# Changing a minibinder against SlyD

The target is SlyD, an FKBP-type peptidyl-prolyl cis-trans isomerase from Pseudomonadota.

Target sequence: MRLVNRDDRLAIRYRILDQNGVVVEDSDDEPVVISLGDNILPSAVNQALLGQRVGDELRLSINASDEAFGSYDENMIQLLARNEFADVGEISVGMLLEFSMPNGEALAGYVTAIDDEEVSVDFNHPLIGRDCVYEICLVGFADSDCSGAL

Starting binder: GIRAFIEANREFRKLLKESSDKSDAELAMRLFQINLVEKGIKKGEYYIKNLEERIKNYSPKEREETKKFIKVMKKFVEAAR

Backbone model:
């Protein structure tokens, strides 16, 4: 009958629903391990998890102002030279394309405008500025086994 | 490949024009694409697997429409390999 405390690590499953109740994201088959107070979950979700028990299910409405996926950042809209797309084939507004960061990691960008010289690409998360619902199941505590371990 | 990814984008846009629920379909596809691109092929496959389970509870019409989007999602996964 353990209750969630601020310093706990948790194993959760979750869904994200859009404002129309459509599930737009699920967690993986394996529970996701999170620490309360890190930035993986919205602050409102972290607050709602306090005092919960294993097996508890939460349904939490998150409005756009809660910044669950960060704040819209105009610097995440980048203007790229049209010739950087010469070998990609015909692109159009509304496509999401893969870009490589210098460290080799992939980054998704959404084409918002195209003209003769430049392509506008938005790297903001599509849930920024939208209402959504989190459905969360607390699967267990994932207190670091390393606290008494190897 | 890149060309296959562009072609899958075109198929998605054609399906979207026919969808009665364009905003939800576009949001779901964008989230799928982001997970596939940034988190990898395994994450994209889990997204599809979960969606295939969810549509079992949809109406026959919604299930058939969603299966068309799932076919396109699988093309995105193949393009990413």

Every structure and binding outcome described here comes from computation rather than experiment.

## Round 1: Lys43Arg

Lys43Arg is predicted to be unfavorable for binding. In the binder's third helix, Lys43 forms a salt bridge with target Asp28, whereas arginine only grazes target Glu25. The charge is the same, so the length and shape of the side chain probably matter too. The starting design remains the current lead.

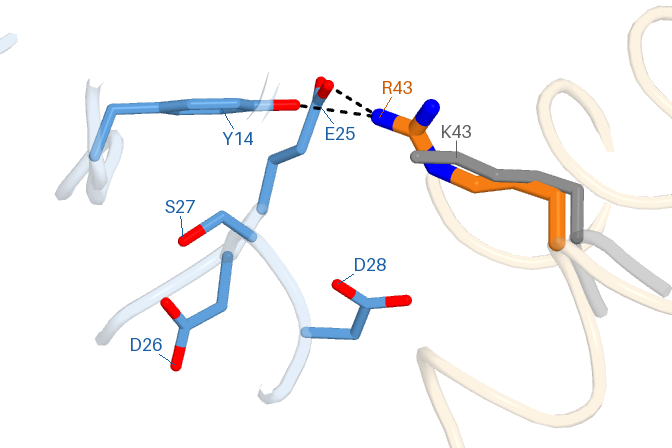
Lys43Arg, with the old side chain in gray, the new one in orange, and target residues including Glu25, Asp26 and Asp28 in blue. In every panel, a dashed line is a polar contact in that particular model; the text goes by what most predictions agree on, which may be fewer bonds.

## Round 2: Arg13Leu

Consider Arg13Leu, which greatly improves predicted binding. Arg13, in the binder's first helix, hydrogen-bonds to target Ser92 and the backbone of target Val93. Leucine gives up those bonds and rests against target Gly94 and Met95. Covering this nonpolar patch is likely worth more than polar bonds that must compete with water. This variant becomes the current lead.

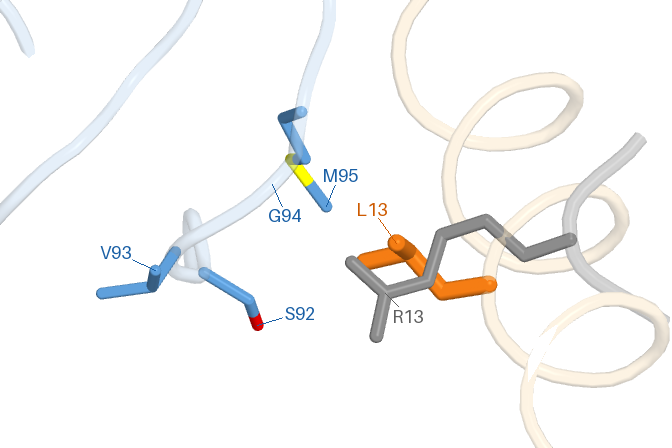
Arg13Leu beside target Ser92, Val93, Gly94 and Met95.

## Round 3: Phe76Leu

Relative to the current lead, Phe76Leu is expected to bind worse. Phe76, in the binder's fourth helix, only brushes target Leu96, and leucine makes no lasting contact. Elsewhere, binder Phe12 loses target Leu96, and binder Val37 loses target Ala106 and Leu107, although binder Glu38 gains packing against target Ala108. The ring may therefore help position other side chains. Phe76 stays.

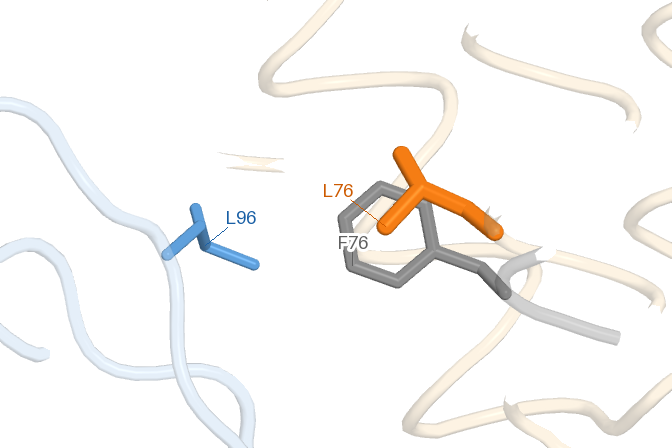
Phe76Leu near target Leu96.

## Round 4: Tyr47Arg

Tyr47Arg is computed to be strongly unfavorable for binding. Tyr47, in the binder's third helix, lies against target Val24. The arginine variant cannot be placed reliably on the target, so its contacts are unknown, but a charged group is plausibly a poor substitute for a ring covering a valine. The lead keeps Tyr47.

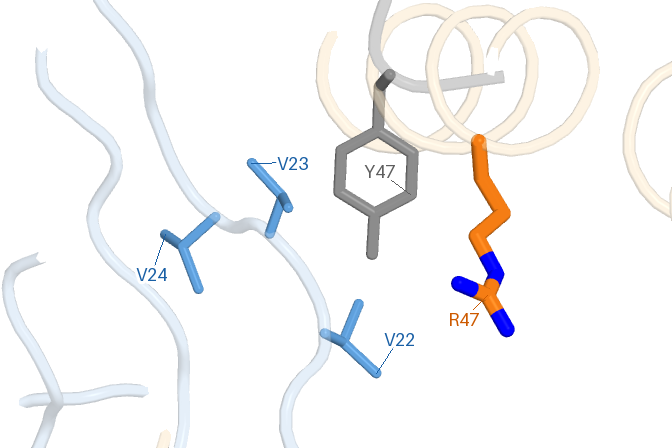
Tyr47Arg laid onto the earlier design's pose, with target Val22, Val23 and Val24.

## Round 5: Ile34Gln

Consider Ile34Gln, which leaves predicted binding about the same. Ile34, in the binder's second helix, sits against target His125 and Pro126. Glutamine lets go of the proline but keeps the histidine and adds a hydrogen bond to it. Binder Glu38 and Tyr47 also gain packing with target Ala108 and Val22, respectively. The gains and the loss seem to cancel, and the change is not kept.

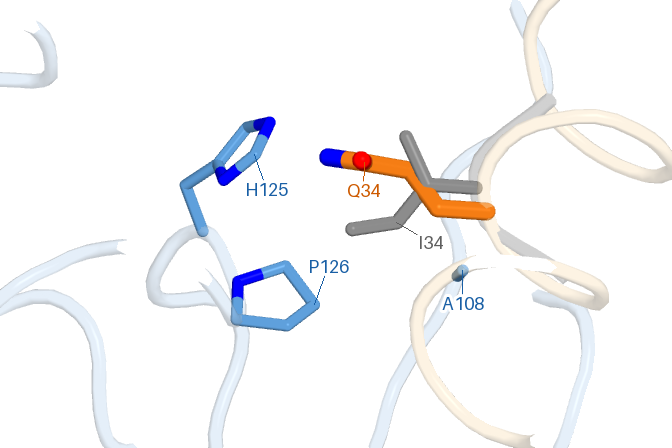
Ile34Gln with target Ala108, His125 and Pro126.

## Round 6: Val37Lys

Compared with the current lead, Val37Lys is predicted to bind far worse. Val37, in the binder's second helix, nestles among target Glu98, Ala106, Leu107 and Ala108. Lysine reaches only the glutamate, forming a salt bridge, while binder Phe12 and Glu38 lose target Leu96 and Leu107, respectively. A new charge pair apparently cannot repay so much lost nonpolar packing. Val37 stays.

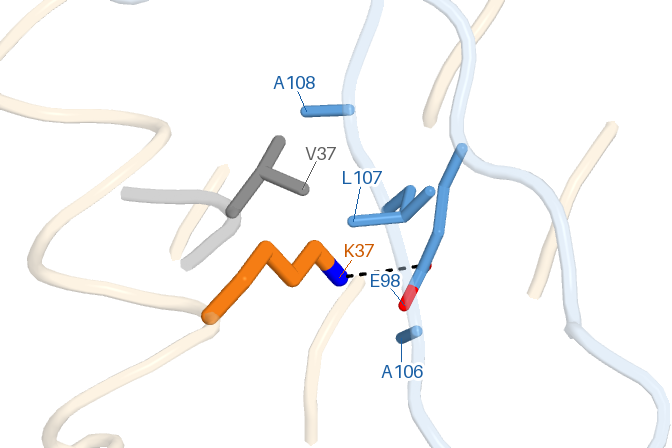
Val37Lys with target Glu98, Ala106, Leu107 and Ala108.

## Round 7: Arg3Met

Arg3Met is roughly neutral for modelled binding. Neither side chain, in the binder's N-terminal strand, holds a steady contact with the target in this comparison. A hydrogen bond appears between binder Ser23 and target Arg130, without evident benefit. The lead is unchanged.

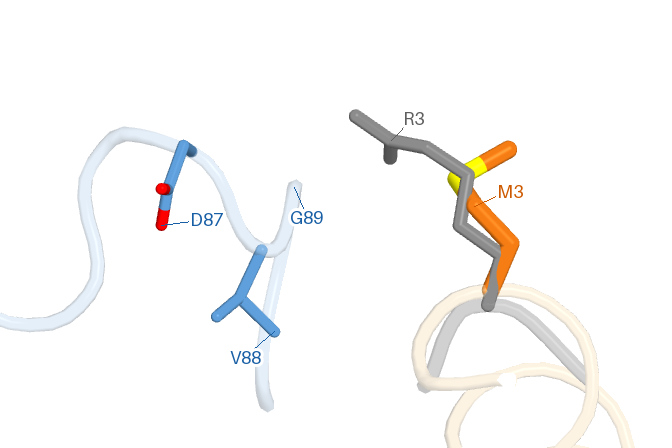
Arg3Met near target Asp87, Val88 and Gly89.

## Round 8: Phe12Lys

Consider Phe12Lys, which sharply worsens predicted binding. Phe12, in the binder's first helix, leans on target Leu96. With lysine, no dependable bound arrangement emerges. A reasonable inference is that the leucine needs a nonpolar neighbor, since burying a charge means stripping away its water. Phe12 is retained.

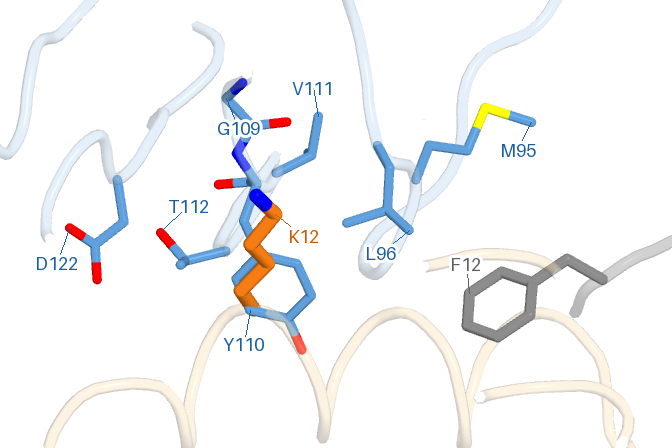
Phe12Lys laid onto the earlier design's pose, with target residues including Met95, Leu96 and Tyr110.

## Round 9: Asn9Leu

Relative to the current lead, Asn9Leu is expected to bind much worse. Asn9, in the binder's first helix, touches target Met95 and Leu96 and hydrogen-bonds to the latter's backbone. The variant's placement is uncertain, but a leucine side chain cannot make that bond and may leave a backbone polar group covered without a partner. The change is dropped.

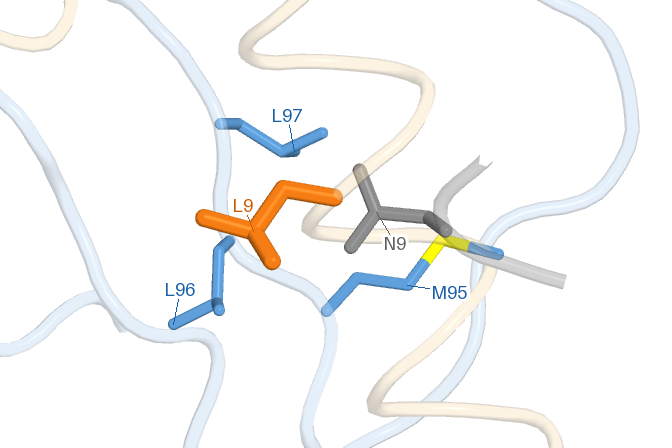
Asn9Leu laid onto the earlier design's pose, with target Met95, Leu96 and Leu97.

## Round 10: Asn9Ile

Asn9Ile is predicted to be highly unfavorable for binding. Isoleucine branches differently from leucine, yet it too lacks asparagine's amide and yields no trustworthy complex. Together, the two variants suggest that the hydrogen bond to the backbone of target Leu96 matters more than extra nonpolar surface. Binder Asn9 stays.

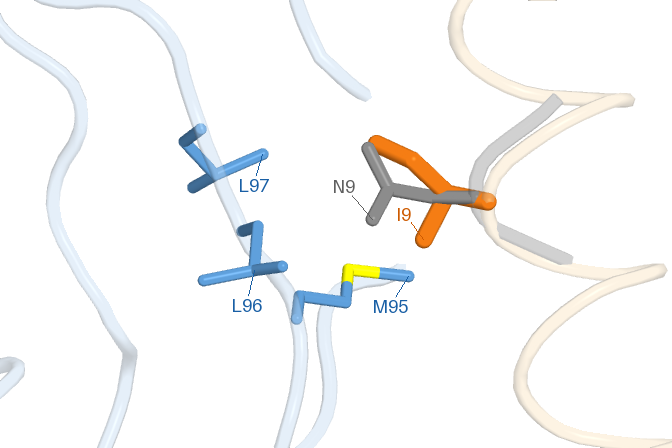
Asn9Ile with target Met95, Leu96 and Leu97.

## Round 11: Leu27His and Arg30Lys

Consider Leu27His with Arg30Lys, which together greatly weaken computed binding. Both lie in the binder's second helix. Leu27 rests on target Pro126 and Leu127, whereas histidine touches and hydrogen-bonds to target Pro126, through its backbone, and Arg130. Lysine at position 30 keeps arginine's packing with target Leu96 and Tyr110, but loses target Pro126 and a hydrogen bond to the backbone of target Asn124.

Binder Phe12 and Val37 also lose packing, while binder Ile34 and Glu38 gain some. Neither change can be blamed alone, and neither is kept.

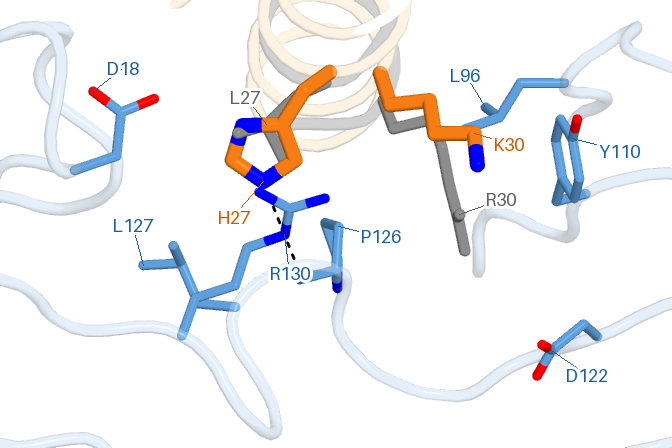
Leu27His and Arg30Lys with target residues including Leu96, Tyr110, Pro126, Leu127 and Arg130.

## Round 12: Ile6Leu and Val37Tyr

Against the current lead, Ile6Leu with Val37Tyr is predicted to bind worse. In the binder's first helix, either residue at position 6 contacts target Val88 and Met95. Tyrosine at position 37 keeps target Glu98 but trades target Ala106, Leu107 and Ala108 for Leu97. The ring may be too large for valine's niche, though the pairing leaves that unproven. Both changes are set aside.

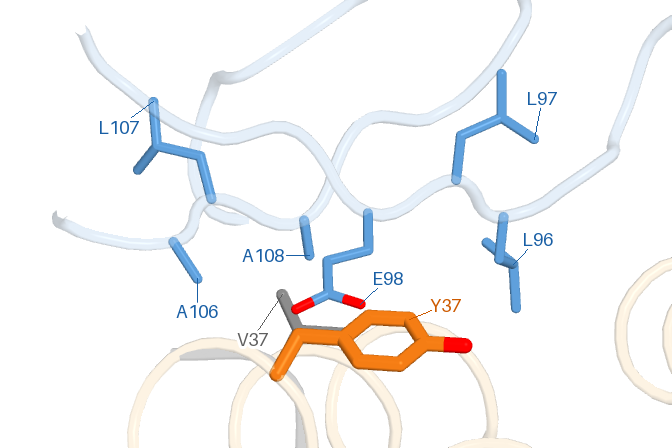
Val37Tyr with target residues including Leu97, Glu98, Ala106, Leu107 and Ala108.

## Round 13: Leu13Val and Lys43Leu

Leu13Val with Lys43Leu is strongly unfavorable for predicted binding. The shorter valine loses leucine's contact with target Gly94 and Met95. Leucine at binder position 43 loses both the salt bridge to target Asp28 and a hydrogen bond to the backbone of target Asp26. The binder shifts on the target, and its Ile6, Arg10 and Val37 lose contacts too. Either change could be responsible, and the lead takes neither.

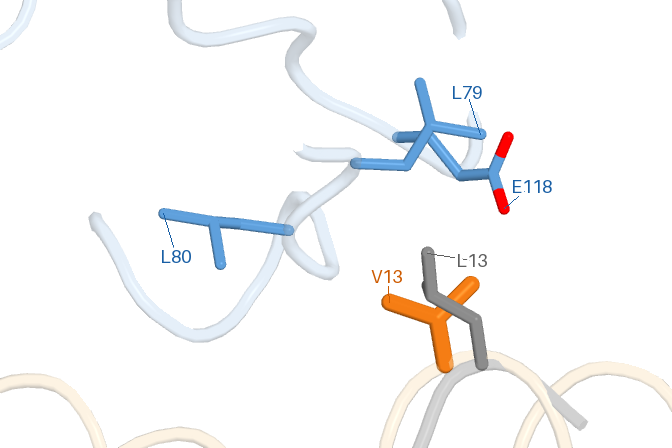
Leu13Val, with the old binder laid onto the new pose near target Leu79, Leu80 and Glu118.

## Round 14: Ser23Glu and Arg54Ala

Consider Ser23Glu with Arg54Ala, which together improve predicted binding. In the binder's second helix, Ser23 has no steady partner, while glutamate just reaches the oppositely charged target Arg130. In its third helix, Arg54 hydrogen-bonds to the backbone of target Gly21, while alanine lightly touches target Val22.

These faint contacts explain little, and the benefit may arise farther away. Binder Gly1 gains a backbone-to-backbone hydrogen bond with target Ser100, and binder Ile2 settles against target Glu84 and Phe85, although binder Arg10 loses its bond to the backbone of target Glu90. Both changes enter the current lead, with their separate contributions unknown.

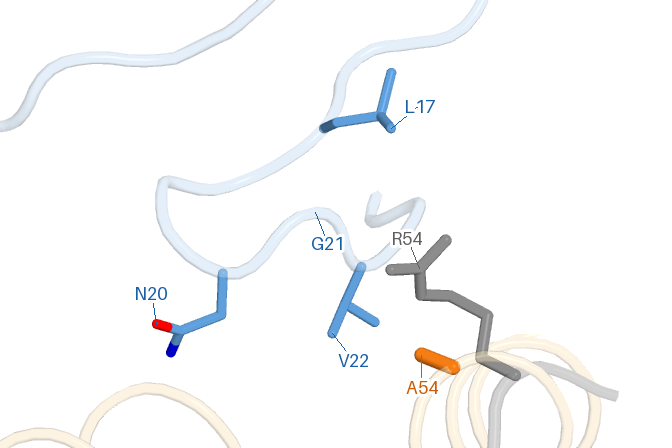
Arg54Ala with target Leu17, Asn20, Gly21 and Val22.

## Round 15: Asp24Asn and Leu27Lys

Relative to the current lead, Asp24Asn with Leu27Lys is expected to bind worse. In the binder's second helix, Asp24 only skims target Gln19 and Asn20, and asparagine hydrogen-bonds to the latter. Lysine, however, gives up leucine's packing against target Pro126 and Arg130 and merely grazes target Gln19. Binder Gln33 also loses its bond to the backbone of target Leu96, and binder Glu38 its packing with target Ala108. Losing the leucine is a plausible cause, though not an isolated one. Neither change is kept.

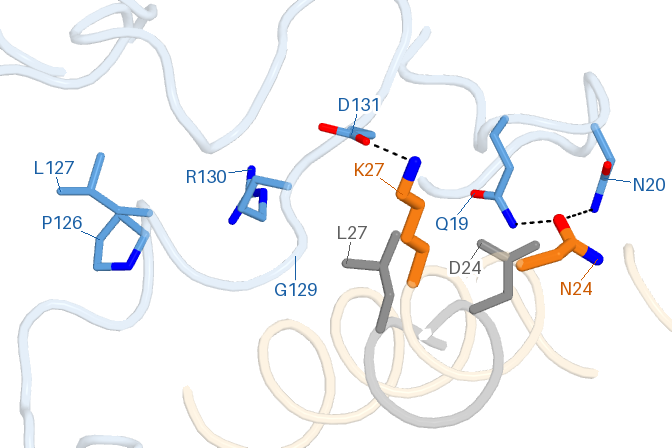
Asp24Asn and Leu27Lys with target residues including Gln19, Asn20, Pro126 and Arg130.

## Round 16: Tyr46Lys

Tyr46Lys is computed to be favorable for binding. Tyr46, in the binder's third helix, lies against target Asp26 and hydrogen-bonds to it. Lysine forms salt bridges with both Asp26 and Asp28 of the target, suggesting that a positive charge suits this acidic patch better. Binder Lys43 gives up its own bridge to target Asp26, while binder Asp24 gains a hydrogen bond to target Asn20 and binder Ala54 closes onto target Val22. Lys46 joins the current lead.

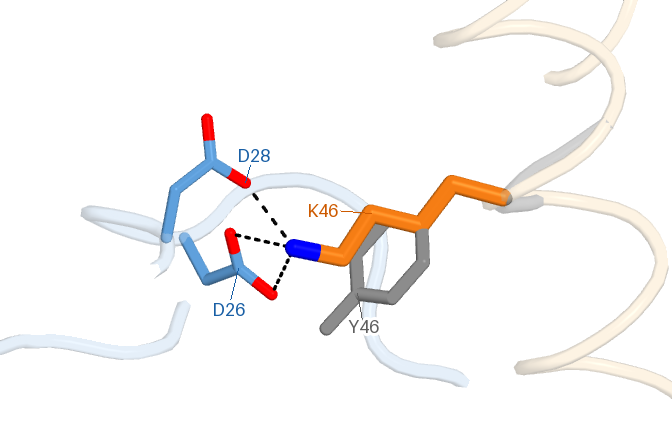
Tyr46Lys with target Asp26 and Asp28.

## Round 17: Gln33Thr

Consider Gln33Thr, which makes predicted binding far worse. Gln33, in the binder's second helix, presses against target Leu96 and hydrogen-bonds to its backbone. The variant has no reliable placement. Threonine is also polar, but it is probably too short to make the same bond. Gln33 stays.

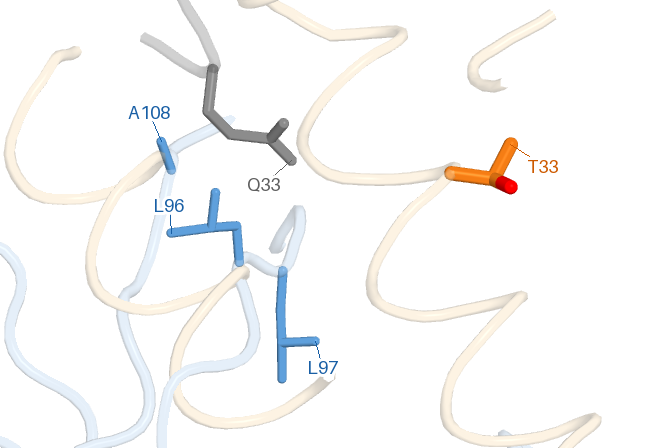
Gln33Thr laid onto the earlier design's pose, with target Leu96, Leu97 and Ala108.

## The resulting design

The best design in the series carries Arg13Leu, Ser23Glu, Tyr46Lys and Arg54Ala. Its interface is modelled with confidence, and it is predicted to bind far better than the start.

Its sequence: GIRAFIEANREFLKLLKESSDKEDAELAMRLFQINLVEKGIKKGEKYIKNLEEAIKNYSPKEREETKKFIKVMKKFVEAAR

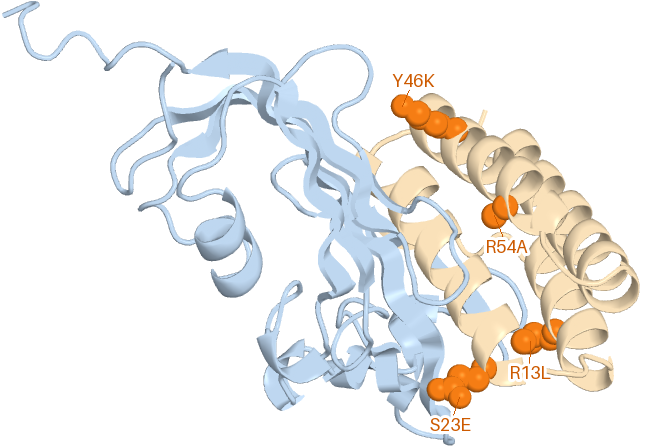
The whole final complex, with the target in pale blue, the binder in pale orange, and side chains that differ from the start as orange spheres.

## What SlyD wants from a binder

The predictions favor well-fitted nonpolar side chains over the target's nonpolar patches. Binder Leu13 covers target Gly94 and Met95, binder Phe12 meets target Leu96, binder Val37 fits against target Ala106 to Ala108, and the ring of binder Tyr47 lies on target Val22 and Val24. Binder Leu27, beside target Pro126, seems to belong here too, though it is only changed in pairs. Binder Phe76 appears to help indirectly.

They also favor amide side chains that reach the backbone of target Leu96, supplied by binder Asn9 and Gln33. Charge is favored where the target offers its opposite, with binder Lys43 and Lys46 facing the acidic patch of target Asp26 and Asp28. In the best design, binder Glu23 also pairs with target Arg130, and binder Arg30 with target Asp122, though neither is tested alone.

The predictions argue against positive side chains at binder positions 12, 13, 37 and 47, nonpolar replacements for binder Asn9, and a shorter side chain at binder position 33. Even a swap that preserves charge, as in Lys43Arg, can lower predicted binding.